Tuning a nanobody against a Nostoc ankyrin repeat protein

The target is an ankyrin repeat domain-containing protein from an unclassified Nostoc, possibly a single domain of it. The site lies on its N-terminal helices and the short loop between them. All structures and outcomes here are computed predictions, and none comes from an assay.

Target sequence: MKATALHASAYLRHPEVMKILIEYGINIDAQGPYNGYTALHDAVWQHNIEGVRLLVNAGARLDIKSKNGDTPLDIAKKSGRKEIVAMLSG

Starting nanobody: EVQLVESGGGLVQPGGSLRLSCAASGRTSSIDLMGWFRQAPGQEREFVALIALKRPRADYSDSAKGRFTISRDNAKNTVYLQMNSLKPEDTGVYFCAAFDVFDEFYEYWGQGTQVTVSS

The two are predicted to dock like this:
Amino acid sequence: MKATALHASAYLRHPEVMKILIEYGINIDAQGPYNGYTALHDAVWQHNIEGVRLLVNAGARLDIKSKNGDTPLDIAKKSGRKEIVAMLSG
Amino acid sequence: EVQLVESGGGLVQPGGSLRLSCAASGRTSSIDLMGWFRQAPGQEREFVALIALKRPRADYSDSAKGRFTISRDNAKNTVYLQMNSLKPEDTGVYFCAAFDVFDEFYEYWGQGTQVTVSS
Repeated sequence: MKATALHASAYLRHPEVMKILIEYGINIDAQGPYNGYTALHDAVWQHNIEGVRLLVNAGARLDIKSKNGDTPLDIAKKSGRKEIVAMLSG
Repeated sequence: EVQLVESGGGLVQPGGSLRLSCAASGRTSSIDLMGWFRQAPGQEREFVALIALKRPRADYSDSAKGRFTISRDNAKNTVYLQMNSLKPEDTGVYFCAAFDVFDEFYEYWGQGTQVTVSS
């Protein structure tokens, strides 16, 4: 099972699939080869709020930077995602 | 390529029951998960139930828990949704979905079957 399944399900806003992949032991913090995004970056980018919650509750790292140098919180702030900013700040 | 065909939708009174079926054909051996989503007019498609085809695992939305049961018959490449205690808010088009998540992520969708719960 490739870690990119978690990225795809986060990007496509399927938190129900994400939940199962996480429980199967997928690498939560894997970075995609193109932009260096983790699944958490993708969930934030797509406003996948339940996906963000699942990843945070599963212990996803909040400090991983994409190739642009952005953490998931940086993306949330730039996009004005106030609820997601709160979830990732506290 | 995978094709999904839903059946079993219809008109039912509140409190009634329906059983939906989704038959998968084509390259079905790669499918890891199958499930049901529904869409009411003017709303986004929402998750109902999901079942793993290769492990003993099923998940339900909060609205489905206790009323709906997802099951599978792997020999027939078919999943079922038993819907009991139906309510008008269950009305919508019910779509079967299948997910291949092992190597590359693929998702497949049926055309949907209408469920109408009318008082």

Numbering runs sequentially along each chain, not by an antibody scheme, and mutations always refer to the binder. Each candidate is built on and compared with the current lead, initially the starting nanobody.

Does A58->T/F102->P/E107->L make the nanobody bind better?

Result: No, predicted binding is far worse. No reliable pose emerges. In the lead, A58 in CDR2 has no steady contact, while in CDR3, F102 forms a backbone hydrogen bond with target K2 and E107 hydrogen-bonds to target H14. Proline lacks a backbone NH and leucine's side chain cannot hydrogen-bond, so either could be costly.

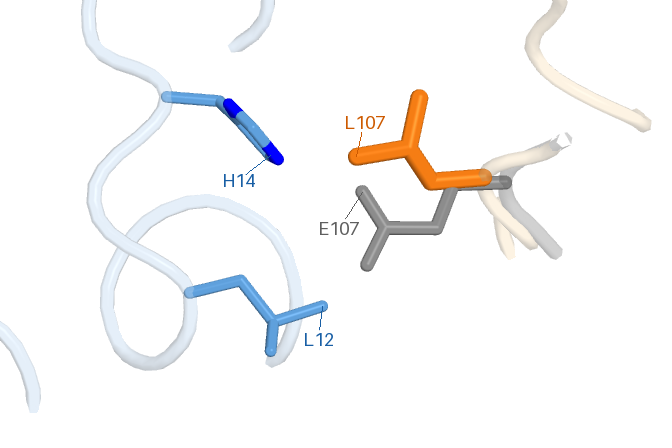
E107->L overlaid on the earlier pose near target L12 and H14, with the old side chain gray, the new one orange and target residues blue. In every panel, a dashed line is a polar contact in that particular model; a bond that most other predictions lack is treated as absent in the text.

Is the E107->R variant likely to gain or lose affinity?

Result: It is likely to lose a great deal. A longer, positive side chain replaces the acid bonded to target H14. The model finds no dependable pose, so contacts cannot explain the loss.

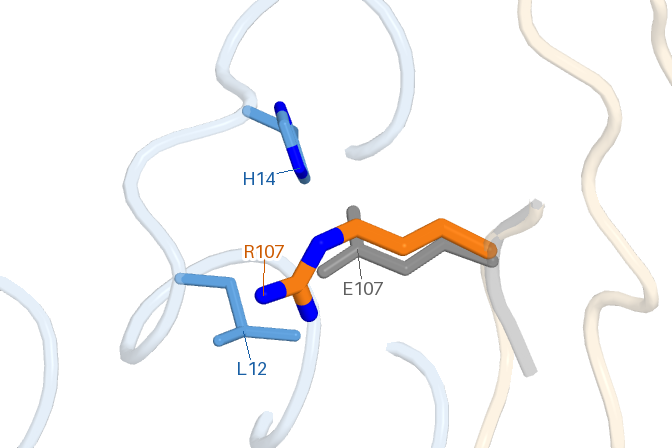
E107->R overlaid on the earlier pose near target L12 and H14.

Does D59->E reduce binding?

Result: No, predicted binding increases, and this becomes the current lead. D59 in CDR2 only grazes target K19 and I20. Glutamate, one carbon longer, rests against K19 and forms a salt bridge with it, so reach probably explains the gain. Binder R57 also picks up contact with target I20.

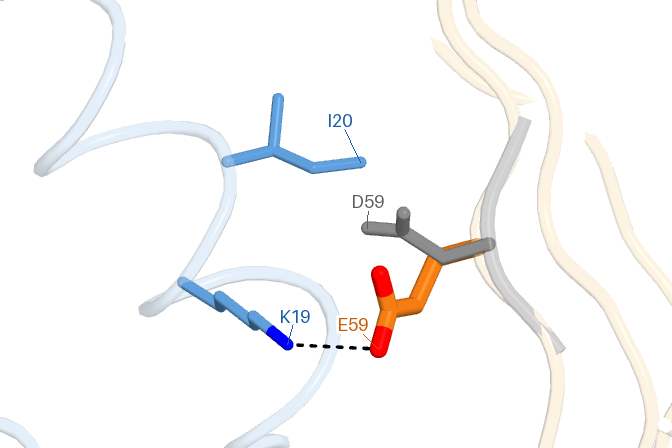
D59->E beside target K19 and I20.

Does L33->D/R55->P/F102->Y give a better or a worse binder?

Result: A much worse one, by prediction. The complex cannot be modelled with confidence. Aspartate puts a charge where L33 in CDR1 covers the nonpolar target V17 and I20, and proline removes the long R55 side chain lying against target Y24. Both are plausible causes, and the share of Y102 is unknown.

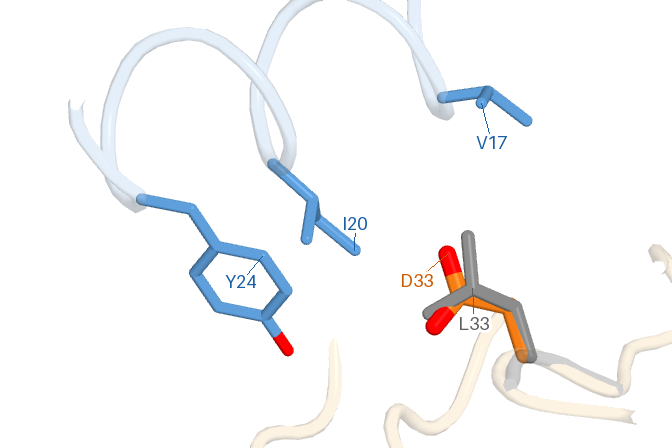
L33->D overlaid on the earlier pose near target V17, I20 and Y24.

Does R57->Y/F102->Y/F105->I improve binding?

Result: No, computed binding drops sharply. Again there is no trustworthy pose. Tyrosine cannot keep the salt bridge from R57 in CDR2 to target E23, and isoleucine may cover less of target A5, A8, S9 and L12 than the CDR3 ring of F105. Neither effect can be separated from that of Y102.

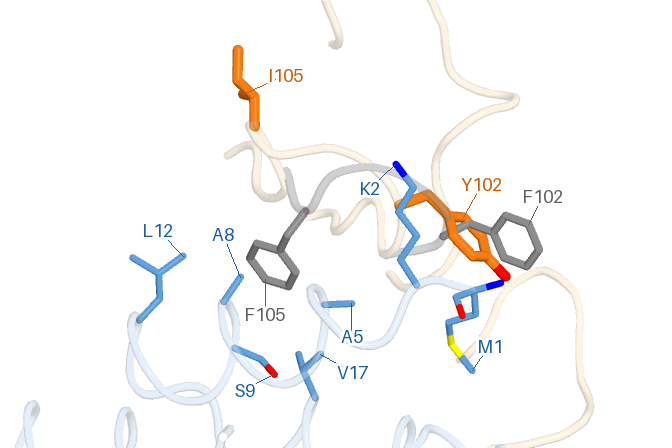
F105->I and F102->Y overlaid on the earlier pose near target M1, K2, A5, A8, S9, L12 and V17.

Is D100->Q/V101->I/E107->R likely to gain or lose affinity?

Result: It is likely to gain, and all three CDR3 mutations carry forward. The larger I101 keeps target L21 and reaches Y24. R107 retains a hydrogen bond to target H14 and lies against both H14 and L12. Position 100 has no steady contact either way, and binder L50 and R57 let go of target I20. Since E107->R alone fared badly on the starting nanobody, its effect seems to depend on the other changes, possibly including E59.

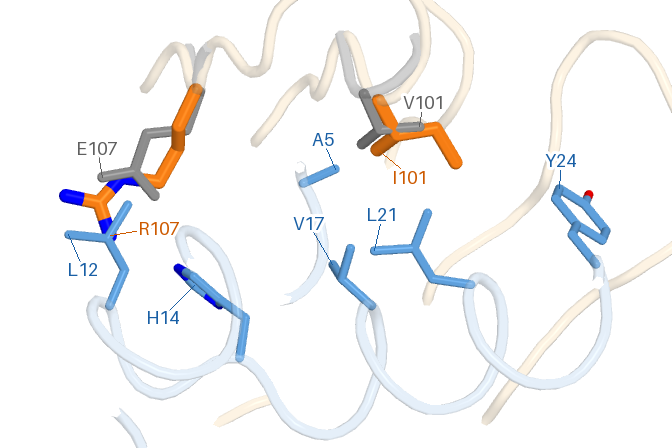
V101->I and E107->R among target A5, L12, H14, V17, L21 and Y24.

Does R55->K reduce binding?

Result: No, predicted binding holds, and the lead keeps R55. Lysine leans on target Y24 as arginine does, suggesting that either long, positive side chain serves at this CDR2 position.

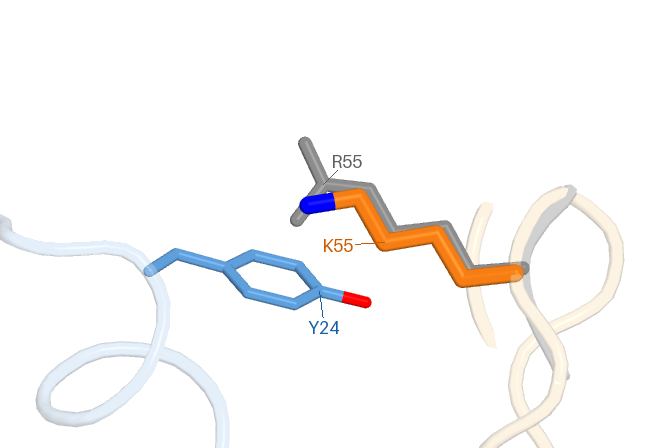
R55->K beside target Y24.

Does D103->S make a better or a worse binder?

Result: Neither; it is predicted to stay comparable and is not kept. Neither residue at this CDR3 position steadily touches the target. Binder I101 slips off target Y24 at no evident cost.

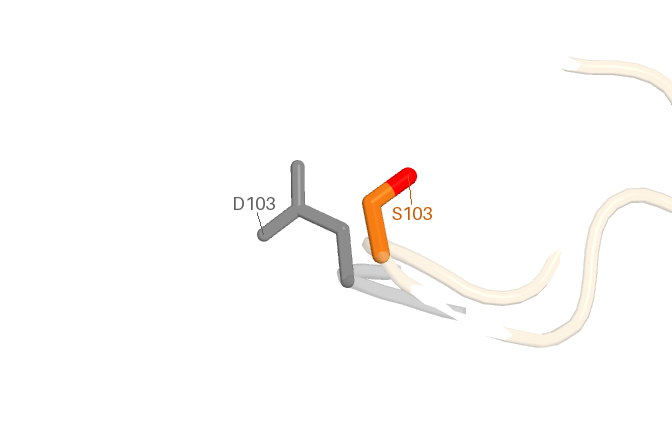
D103->S, with no target residue close enough to be drawn.

Does R57->I make the nanobody bind better?

Result: No, modelled binding is far weaker. R57 forms a salt bridge with target E23, despite sitting near the like-charged target K19. Isoleucine trades that for contact with target I20 and Y24, and binder E59 ends up close to E23, acid against acid. The salt bridge from framework E44 to target R13 also goes. Extra nonpolar contact apparently cannot replace the charge pairing.

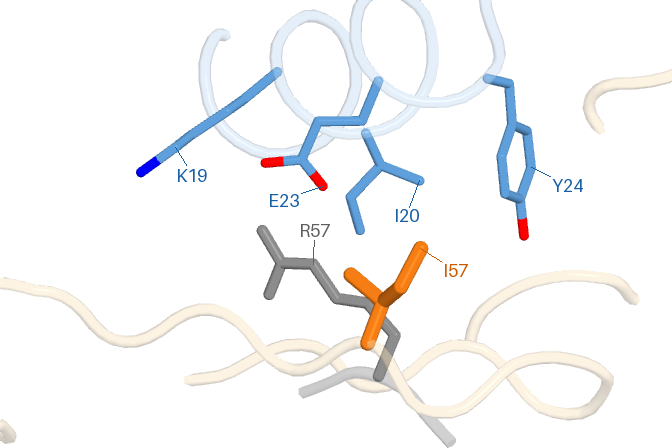
R57->I among target K19, I20, E23 and Y24.

Is the E59->W variant likely to gain or lose affinity?

Result: It is likely to lose heavily. Tryptophan spreads over target I20, E23 and Y24 and hydrogen-bonds to E23, but gives up the salt bridge with target K19. Binder L33 also loses target V17. Together with the aspartate comparison, this suggests that position 59 needs an acid long enough to reach K19.

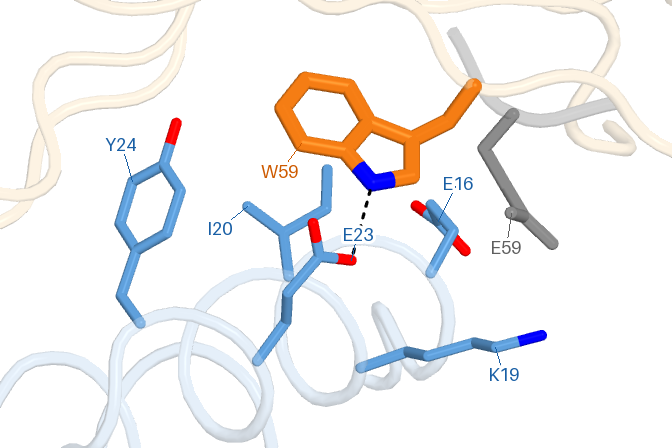
E59->W among target E16, K19, I20, E23 and Y24.

Does R107->W reduce binding?

Result: Yes, by a large predicted margin. Tryptophan keeps target L12 but loses both the packing and the hydrogen bond with H14. Other contacts rearrange, with binder F37 and L50 leaving target E16. The hold on H14 may help seat the whole nanobody.

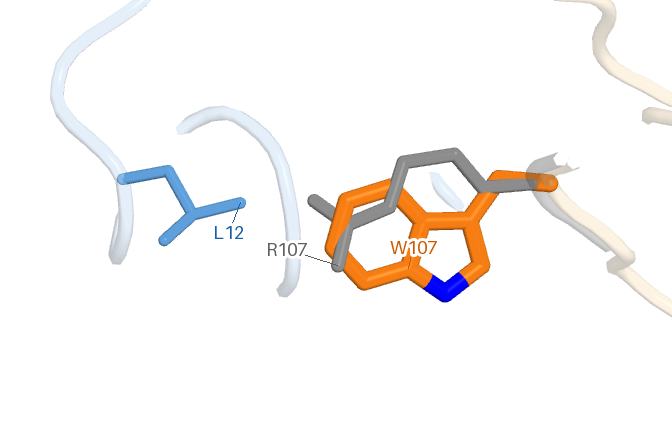
R107->W near target L12, with the old binder overlaid on the new pose.

Does I101->A/E104->D/F105->W give a better or a worse binder?

Result: A far worse one in the prediction. Alanine keeps target Y24 but no longer reaches L21, and the bulkier W105 sits on target T4 and A8, abandoning A5 and L12. Position 104 stays out of steady contact. The pose shifts, and binder F37 and L50 lose target E16. A poorer CDR3 fit is plausible, though no mutation is isolated.

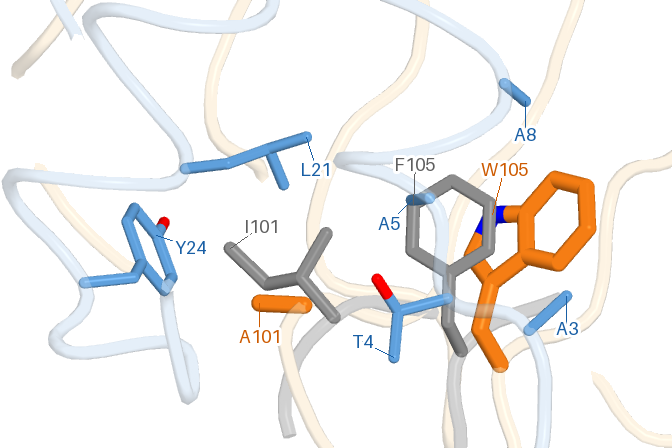
F105->W and I101->A near target A3, T4, A5, A8, L21 and Y24, with the old binder overlaid on the new pose.

Does L33->V/A52->M/D103->G improve binding?

Result: Yes, predicted binding goes up, and this is the new lead. A52 in CDR2 only brushes target Y24, whereas methionine's long, nonpolar chain lies across I20 and Y24. The smaller V33 withdraws from target V17 and just skims I20, while binder I101 takes up both and releases Y24. G103 makes no steady contact. The nonpolar surface seems better covered, but the credit belongs to the set.

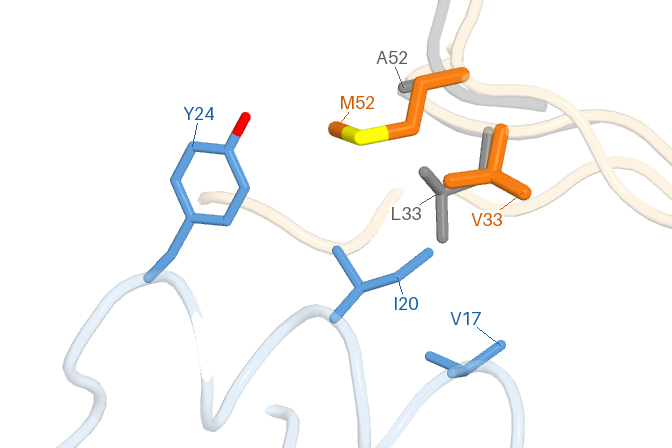
L33->V and A52->M beside target V17, I20 and Y24.

Is R55->L/F102->Q/F105->L likely to gain or lose affinity?

Result: A large loss is likely. In this lead, R55 hydrogen-bonds to target Y24, and F102 now rests on target L21 and Y24. L55 keeps only the packing, the polar Q102 loses steady contact, and L105 falls short of target L12. Binder I101 also leaves target V17 and I20. A new backbone hydrogen bond from G103 to target A5 evidently does not compensate.

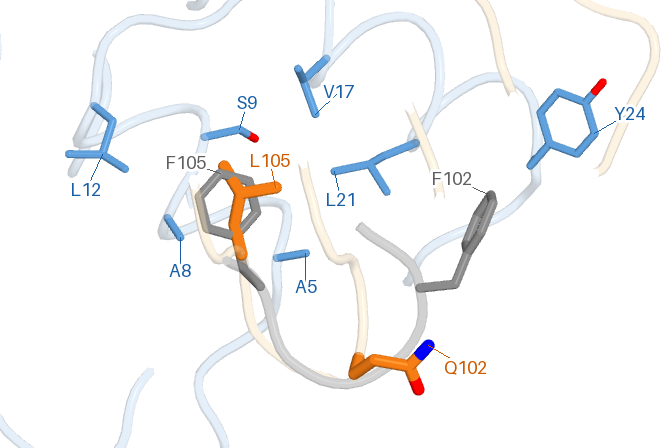
F105->L and F102->Q among target A5, A8, S9, L12, V17, L21 and Y24.

Does L50->I reduce binding?

Result: No, computed binding is about the same, and L50 stays. Isoleucine at this CDR2 position keeps target E16 and drops I20, which may matter little because binder M52 and I101 also cover it.

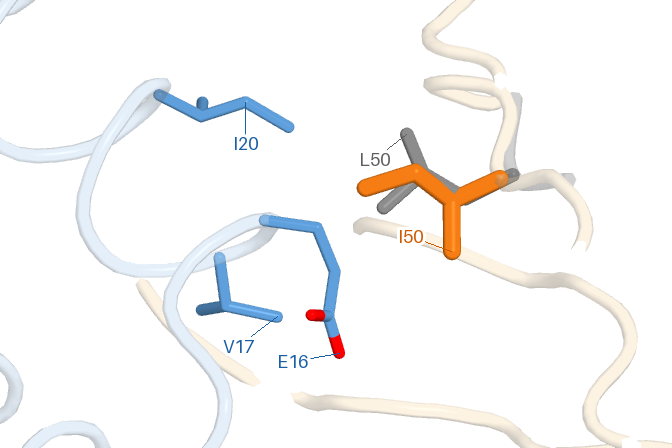
L50->I beside target E16, V17 and I20.

Does R107->V make a better or a worse binder?

Result: It is predicted to be much worse. Short, nonpolar valine loses target L12 and H14 altogether, hydrogen bond included. Binder F99 also leaves H14, and I101 moves off target V17 and I20. As with tryptophan, losing the hold on H14 appears to unsettle other contacts.

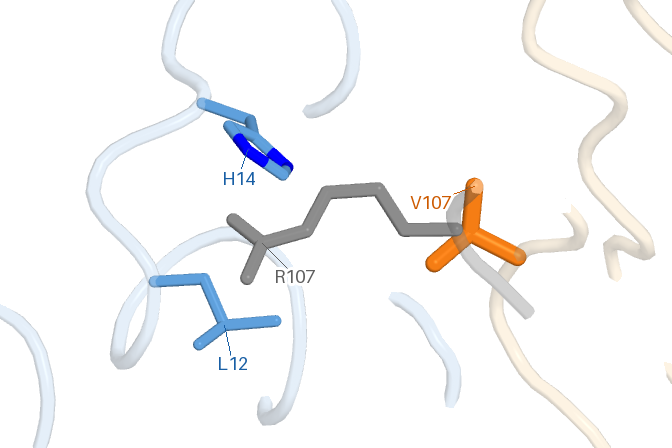
R107->V near target L12 and H14.

Does V33->L/R57->T/F99->L make the nanobody bind better?

Result: No, predicted binding falls steeply. No convincing pose is found. Threonine cannot form the salt bridge with target E23, and leucine replaces the CDR3 ring of F99 on target H14 and V17. Earlier leads carry L33, making it a weaker suspect, though it is not tested alone here.

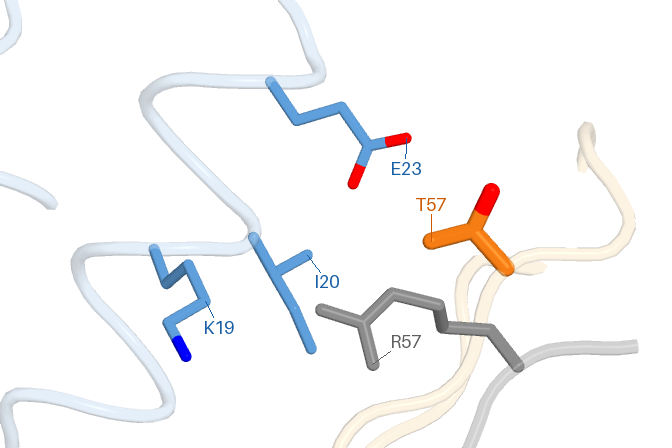
R57->T near target K19, I20 and E23.

Is F99->G/I101->M/F105->L likely to gain or lose affinity?

Result: It is likely to lose substantially. Glycine has no side chain to cover target H14 and V17. M101 keeps target I20 and L21 but not V17, and L105 merely grazes target L12 and H14. The pose shifts, pulling framework F37 off target H14 and E16 and breaking the salt bridge from E44 to target R13. Removing both rings probably undermines the fit.

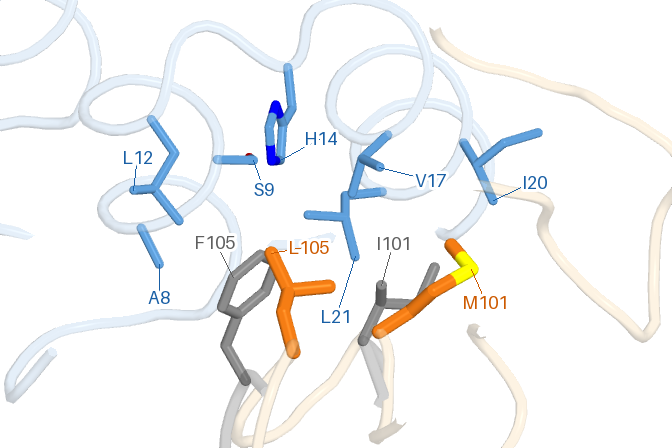
I101->M and F105->L among target A8, S9, L12, H14, V17, I20 and L21.

The best design overall carries L33->V/A52->M/D59->E/D100->Q/V101->I/D103->G/E107->R. It is predicted to bind far better than the starting nanobody, with a confidently modelled interface.

Final nanobody: EVQLVESGGGLVQPGGSLRLSCAASGRTSSIDVMGWFRQAPGQEREFVALIMLKRPRAEYSDSAKGRFTISRDNAKNTVYLQMNSLKPEDTGVYFCAAFQIFGEFYRYWGQGTQVTVSS

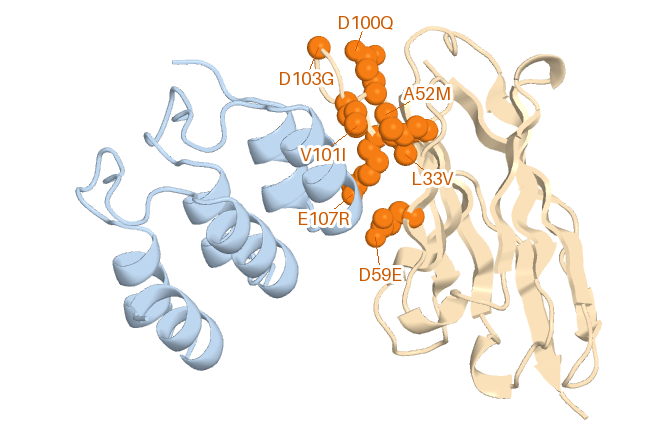
The whole final complex, with the target pale blue, the binder pale orange and side chains that differ from the start as orange spheres.

The predictions favor a nonpolar core edged by well-matched charges. Binder M52, I101 and F102 together cover target V17, I20, L21 and Y24, while F105 lies on target A5, A8, S9 and L12, and F99 on H14 and V17. Phenylalanine looks safest at 99, 102 and 105, although every replacement comes with other mutations. Binder F37, F47 and L50 rest on target E16, and W109 on H14.

At the edge, they favor binder R57 paired with target E23, E59 with target K19, and E44 with target R13. In the later leads, position 107 does best with arginine, which packs and hydrogen-bonds against target H14. There is latitude for lysine at 55, isoleucine at 50 and small residues at 103. They argue against exchanging the polar partners at 57, 59 and 107 for hydrophobic side chains, even ones that touch more of the target.